# Minibinder variants against chorismate mutase

The starting design is an 81-residue helical minibinder with no well-defined placement on its target, a chorismate mutase from the Terrabacteria group. All structures and binding effects described here come from computation, and none has been measured in a laboratory.

Target sequence: MSKLDDARIIINECDKEMITLFKKRMSAAKMVAEYKASNNLPILDLKRENELIKRNTQILNDQELEGYYITFLEGMLKASKDYQEELIKEQNK

Starting design: GPYELTDEDLRLARTYLKRVFVRNGINLEAVTEEEMQGVLDGIKEYARAHLDADTVTKDMLFAAYEAEGLKFVAAFKAANA

The predicted pose of the binder on its target:
Amino acid sequence: MSKLDDARIIINECDKEMITLFKKRMSAAKMVAEYKASNNLPILDLKRENELIKRNTQILNDQELEGYYITFLEGMLKASKDYQEELIKEQNK
Amino acid sequence: GPYELTDEDLRLARTYLKRVFVRNGINLEAVTEEEMQGVLDGIKEYARAHLDADTVTKDMLFAAYEAEGLKFVAAFKAANA
């Protein structure tokens, strides 16, 4: 009971901070989409994505969590790319 | 001439292989360093045999990483079925 409640409190607090950071990151994704639309650049950049994952897994430095963290990053990158794609579509009518 | 993967190429390939493995349901802790090195060696041989230093592009490199990674995935799953 108390240990599970303690874990849920921590998770809820983490979720609040993650929502704030998610909104901030997606605001940056919007800026990127506007730049790419204005310069006719593709959304997908395999090298940049791979370098982002490499850098962040190096900072994480946790063999046990690395695979789970890669799953997390792939989801975040997909959300960012999907949002950028939709923004560019709206700009082009 | 034949394309020789640089140290930076190999570091990027290793990261890309981990992405391929995770996406295909492989537990990274189950992949030994020997197995990872085997895949990287295969990519080196592919590059020497099929890529030319004067015409190689980053897209061609990532396509090679993915292809060799998927071959490993298939073999790994067959061996652990």
């Amino acid at each position: 009971m108390s240990k599970l409640d303690d874990a849920r409190i921590i998770i809820n607090e983490c979720d609040k901070e993650m929502i704030t950071l998610f909104k901030k990151r997606m605001s940056a994704a919007k800026m990127v989409a506007e730049y790419k639309a204005s310069n006719n650049l593709p959304i997908l950049d395999l090298k940049r994505e791979n370098e982002l994952i490499k850098r962040n897994t190096q900072i994480l430095n946790d063999q046990e969590l690395e695979g789970y963290y890669i799953t997390f990053l792939e989801g975040m990158l997909k959300a960012s790319k999907d949002y950028q794609e939709e923004l560019i579509k709206e700009q082009n009518k | 001439g034949p394309y020789e993967l640089t140290d930076e190429d190999l570091r990027l390939a290793r990261t890309y292989l981990k992405r391929v493995f995770v996406r295909n349901g492989i537990n990274l802790e189950a992949v030994t360093e020997e197995e990872m090195q085997g895949v990287l060696d295969g990519i080196k041989e592919y590059a020497r045999a099929h890529l030319d230093a004067d015409t190689v592009t980053k897209d061609m490199l990532f396509a090679a990483y993915e292809a060799e990674g998927l071959k490993f995935v298939a073999a790994f799953k067959a061996a652990n079925a």

Each mutant is made from the baseline, the best design so far, and compared with it. Substitutions are always in the binder.

## Binder helices 1 and 3

K18R exchanges one positive side chain for another in helix 1, where Lys18 has no assignable contacts because the starting pose is uncertain. The mutant ranks worse. Its placement is also unresolved, so contacts cannot explain the difference.

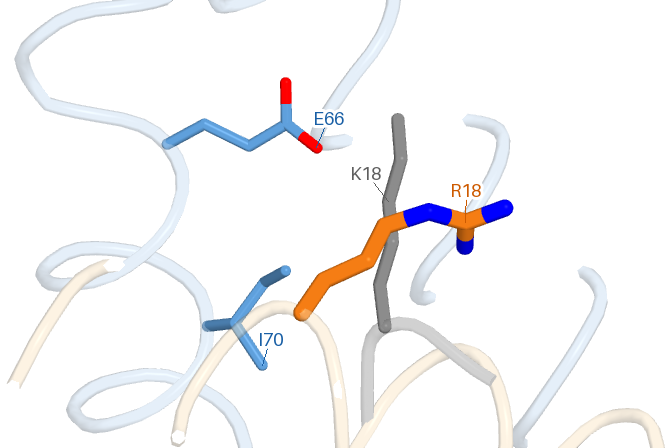
K18R near target Glu66 and Ile70, with the old side chain in gray, the new one in orange and target residues in blue. Each close-up shows one of several predicted models, with close polar atoms joined by dashes; the discussion ignores those that don't recur across predictions.

R19Q and F62Y together remove a charge from helix 1 and add a hydroxyl to an aromatic ring in helix 3. Neither original residue has a known partner in the baseline. The predicted effect is negative. No reliable pose emerges, and the two contributions cannot be separated.

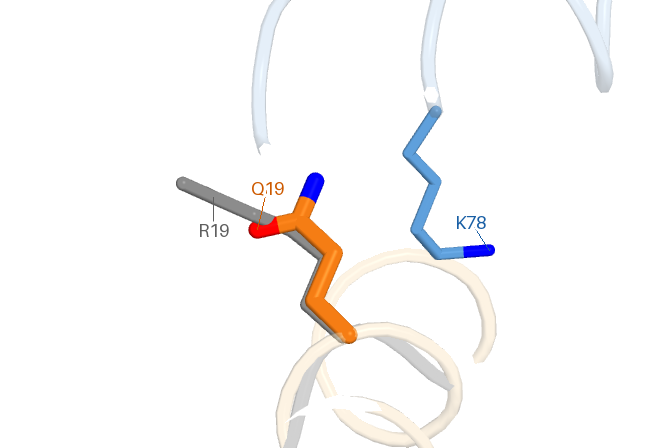
R19Q near target Lys78, with the old binder laid onto the new pose.

Y16Q and F62H replace two aromatic residues, both without defined contacts, with smaller, more polar ones. This mutant is predicted to bind more weakly, and the starting design remains the baseline. The binder still has no settled position from which to read a cause.

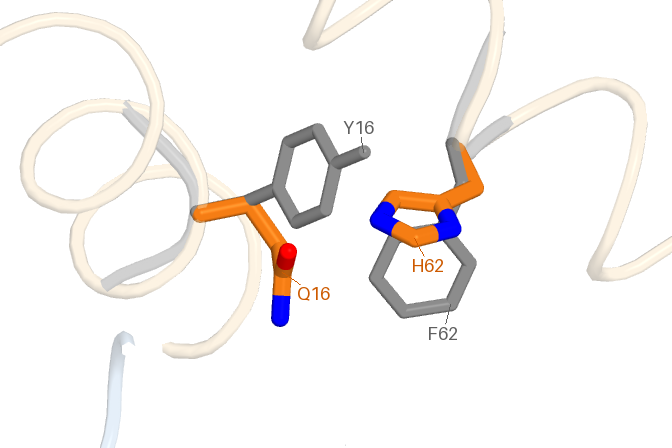
F62H and Y16Q, with the old binder laid onto the new pose and no target residue close enough to draw.

K58N puts a short, neutral amide in helix 3, in place of a lysine whose partners are unknown. The modelled interface improves greatly, and K58N enters the baseline. The binder now has a defined pose, with its Asn58 resting against target Lys47. A lysine here would bring two positive charges together, so relief of that repulsion is a likely reason.

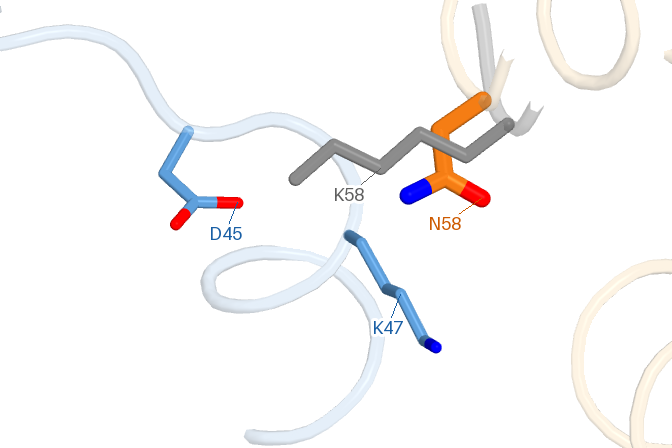
K58N beside target Asp45 and Lys47.

## Along helix 1, the adjoining loop and helix 3

V22T and F62S make two nonpolar positions polar. Binder Val22 lies against target Gly67 and Ile70, while binder Phe62 covers target Leu46, Lys47 and Asn50. The pair is predicted to be severely damaging. The pose becomes uncertain, plausibly through lost hydrophobic contact, though neither substitution can be blamed individually.

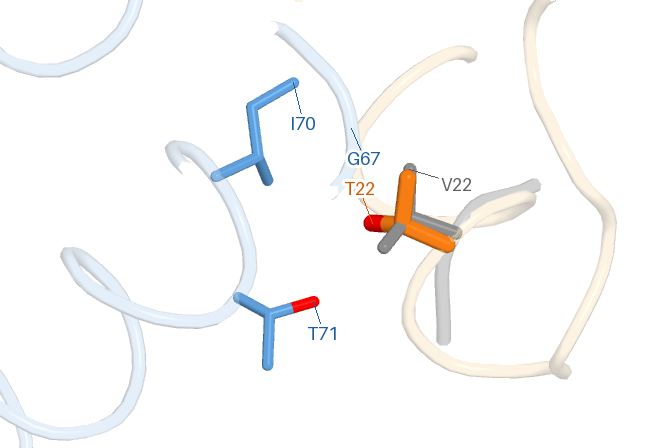
V22T with target Gly67, Ile70 and Thr71.

L28Y enlarges a binder loop residue that sits against target Glu66 and Gly67. The mutant ranks far worse. The tyrosine touches and hydrogen-bonds to target Glu66 but no longer meets Gly67, and binder Lys18 loses its packing against that glutamate. The ring probably fits this spot less well than leucine, at a cost the hydrogen bond does not repay.

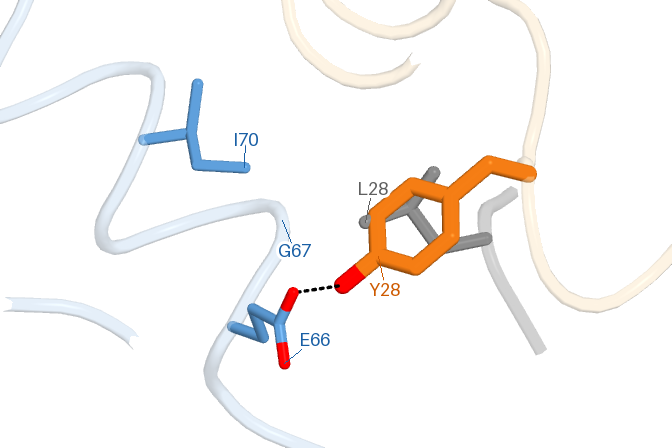
L28Y with target Glu66, Gly67 and Ile70.

R11L and Y16K alter binder Arg11, which contacts target Lys54, and binder Tyr16, which leans on target Asn50. Predicted binding is much weaker. The mutant has no dependable placement. Losing the ring and adding a positive charge near a lysine-rich target helix may be responsible, but Y16K is not tested alone.

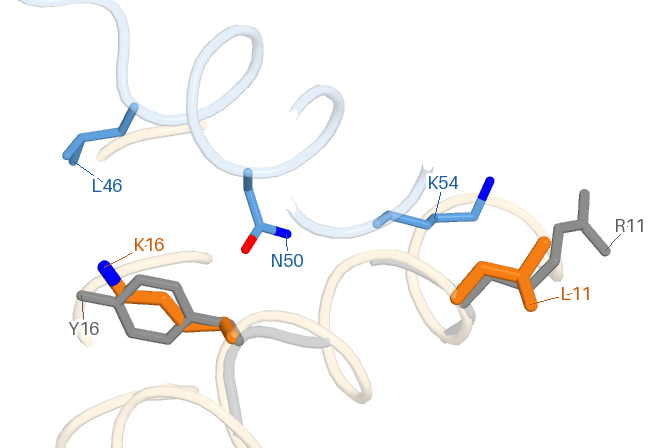
R11L and Y16K near target Leu46, Asn50 and Lys54, with the mutant laid onto the earlier design's pose.

R19M substitutes an uncharged chain for binder Arg19, which forms salt bridges with target Glu49 and Glu74, hydrogen-bonds to Asn50 and lies against Ile53. The modelled interface deteriorates sharply. No clear pose survives. Methionine keeps much of arginine's length but cannot pair with carboxylates, suggesting that the charged tip helps anchor the binder.

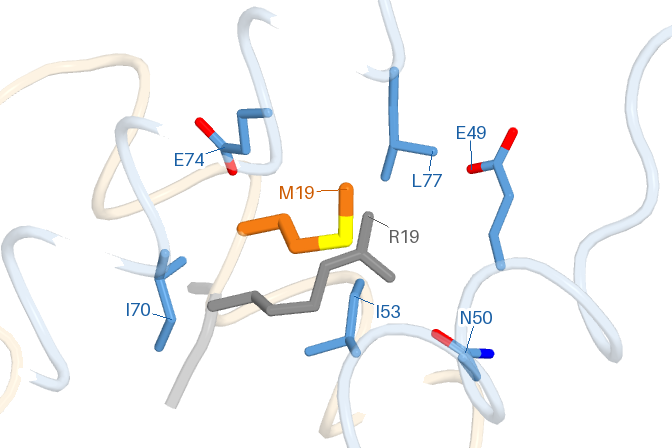
R19M among target Glu49, Asn50, Ile53, Ile70, Glu74 and Leu77.

V22R introduces a long, charged side chain where the binder's valine meets target Gly67 and Ile70. The predicted effect is strongly negative. The binder can no longer be placed reliably. Glycine lets a neighboring helix approach closely, and arginine is probably too large and polar for that space.

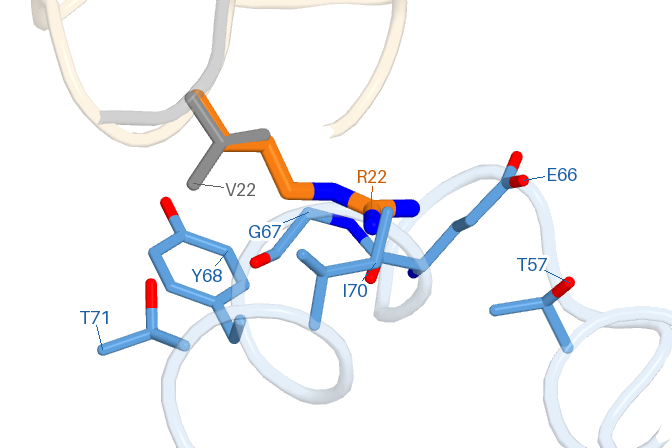
V22R near target Glu66, Gly67, Ile70 and Thr71, with the mutant laid onto the earlier design's pose.

V22N offers a small polar side chain at the same contact with target Gly67 and Ile70. It ranks worse, leaving K58N as the baseline's only substitution. The asparagine stays against target Gly67 and hydrogen-bonds to its backbone and to Thr71, but the Ile70 contact disappears. Compact size seems to preserve the pose, while nonpolar contact appears to be worth more here than the added hydrogen bonds.

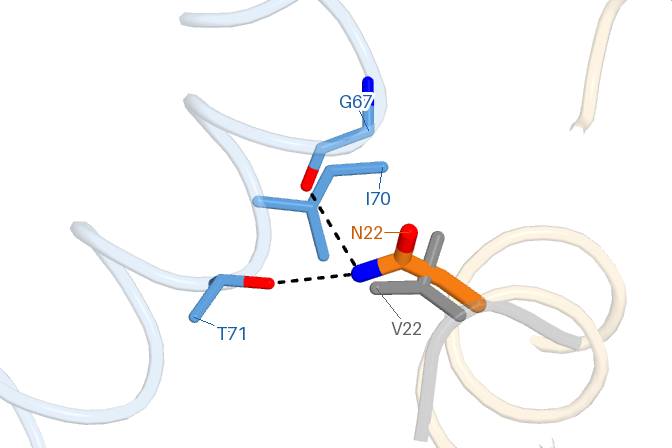
V22N with target Gly67, Ile70 and Thr71.

## Around target Lys54 and Ile53

R11D reverses the charge of binder Arg11, which lies against target Lys54. The mutant is predicted to bind more tightly, so R11D joins K58N in the baseline. The aspartate only grazes target Lys54 and forms no salt bridge. The gain may reflect a better overall charge match with the target's lysines. The earlier R11L also removes the positive charge, but its effect cannot be separated from that of Y16K.

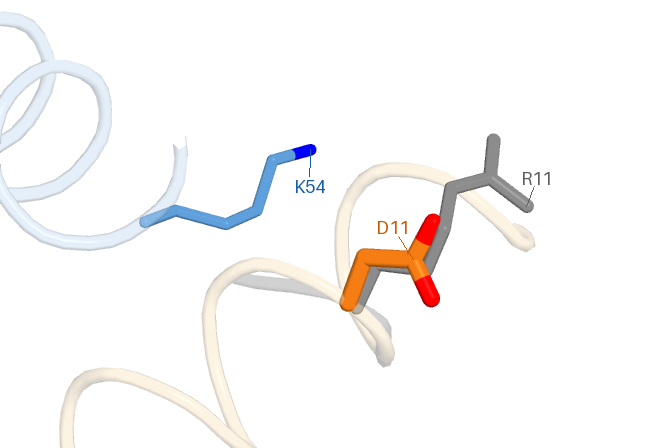
R11D beside target Lys54.

T15E places an acid one helical turn along, where binder Thr15 nestles among target Asn50, Ile53 and Lys54. The substitution is predicted to be highly damaging. The pose is no longer well defined. Despite the nearby lysine, glutamate may be too long, or too costly to strip of water, for a site that accommodates threonine.

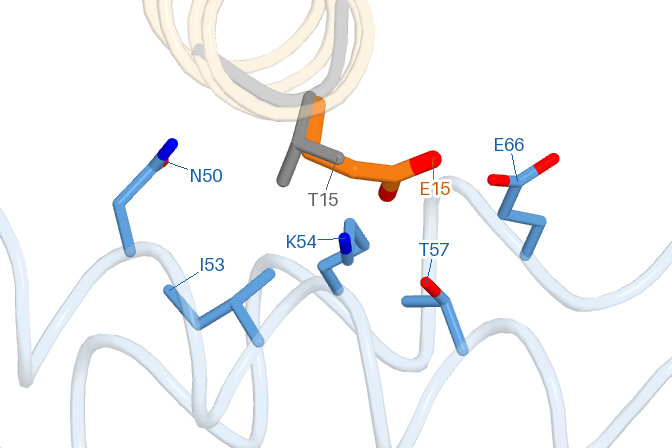
T15E near target Asn50, Ile53, Lys54, Thr57 and Glu66, with the mutant laid onto the earlier design's pose.

## Target Glu49 and Glu74

R19Q, now on its own, puts a neutral amide in place of the arginine that bridges target Glu49 and Glu74 and contacts Asn50 and Ile53. The mutant ranks far worse. Glutamine keeps the hydrogen bond to target Asn50 and touches Ile53 and Ile70, but the salt bridges are gone.

Elsewhere, binder Asp11, Leu12 and Glu29 gain contact with target Lys54, Asn50 and Gln63, respectively, while binder Val22 parts from target Ile70. The added contacts apparently cannot replace the charge pairing.

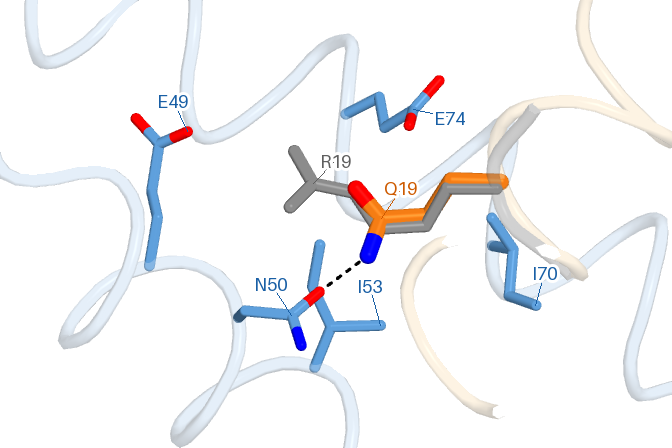
R19Q among target Glu49, Asn50, Ile53, Ile70 and Glu74.

R19W swaps the same arginine, paired with target Glu49 and Glu74, for a broad aromatic ring. Much weaker binding is predicted. Tryptophan spreads over target Leu46, Glu49, Ile53 and Ile70, and binder Arg23 loses its own salt bridge to target Glu74. Taken together, methionine, glutamine and tryptophan suggest that neither bulk nor hydrogen bonding stands in for positive charge here. The baseline keeps Arg19.

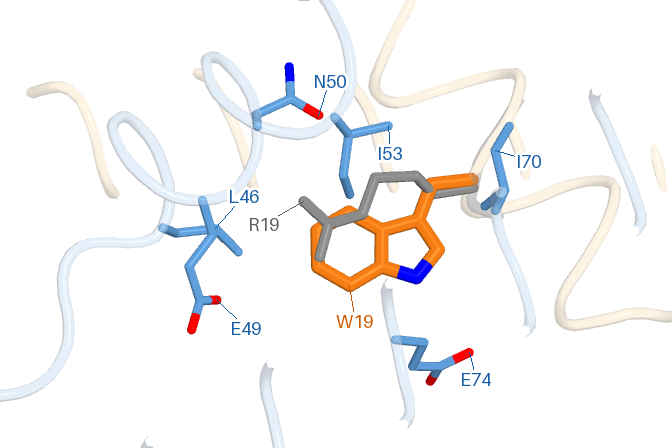
R19W among target Leu46, Glu49, Asn50, Ile53, Ile70 and Glu74.

## Target Lys47, Glu51 and the Gln63 loop

L12K adds a positive charge at binder Leu12, whose side chain touches target Lys47 and Glu51 and whose backbone hydrogen-bonds to target Asn50. The modelled interface deteriorates greatly. The backbone bond persists, but the new lysine sits close to target Lys47, and binder Arg19 loses its hydrogen bond to target Asn50. Repulsion and that lost bond probably outweigh any relief from binder Glu8 no longer lying near target Glu51.

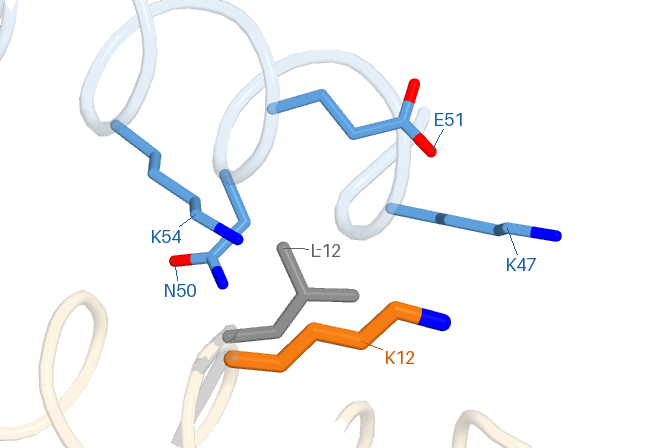
L12K with target Lys47, Asn50, Glu51 and Lys54.

L12D and E29R put an acid in place of that leucine, against target Lys47 and Glu51, and reverse the charge of binder Glu29, which only brushes target Gln63 and Glu64. The combination is predicted to be advantageous, and both substitutions are carried forward.

Binder Asp12 forms salt bridges with target Lys47 and Lys54 and retains the backbone hydrogen bond to Asn50. Binder Arg29 remains at the fringe of the same target loop. These contacts, and the opposite result with L12K, point to charge matching at position 12, although no mutant isolates L12D from E29R.

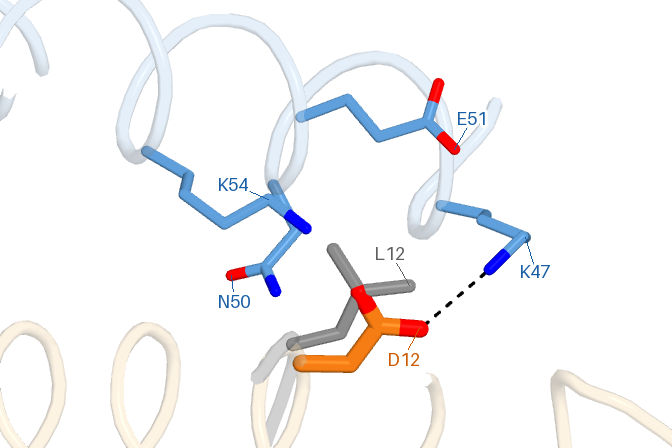
L12D with target Lys47, Asn50, Glu51 and Lys54.

## The whole interface

The best design of the series carries R11D, L12D, E29R and K58N. It ranks far better than the start, and its interface is predicted with confidence.

Final design: GPYELTDEDLDDARTYLKRVFVRNGINLRAVTEEEMQGVLDGIKEYARAHLDADTVTNDMLFAAYEAEGLKFVAAFKAANA

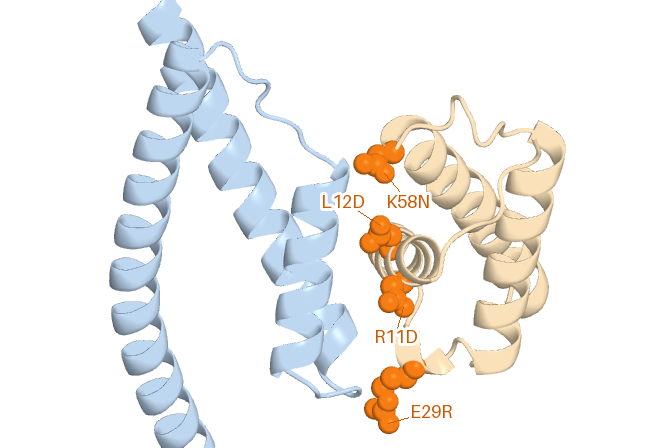
The final complex, with the target in pale blue, the binder in pale orange and side chains that differ from the start as orange spheres.

The predictions favor a binder whose helix 1 complements the target's charge pattern. Its early turns are acidic: binder Glu8 and Asp12 pair with target Lys47, and Asp12 also reaches target Lys54, although Glu8 remains near the like charge of target Glu51. Its later turns are basic: binder Lys18 pairs with target Glu66, binder Arg19 with target Glu49 and Glu74, and binder Arg23 with target Glu74. Arg19 has the strongest support, since every single replacement tried carries a large predicted penalty.

Around these charges, the models prefer close fit. That means compact binder Thr15 against target Asn50, Ile53 and Lys54, small nonpolar binder Val22 over target Gly67 and Ile70, and binder Leu28 beside target Glu66 and Gly67. Neutral binder Asn58 suits the approach to target Lys47. The binder's aromatic Tyr16 and Phe62 cover the surface around target Asn50 and appear worth keeping, though they are changed only in pairs of substitutions.

The predictions argue against positive charge at binder positions 11, 12 and 58, neutral replacements for Arg19, and larger side chains at positions 15, 22 and 28. They also disfavor trading nonpolar contact at positions 22 and 28 for extra hydrogen bonds.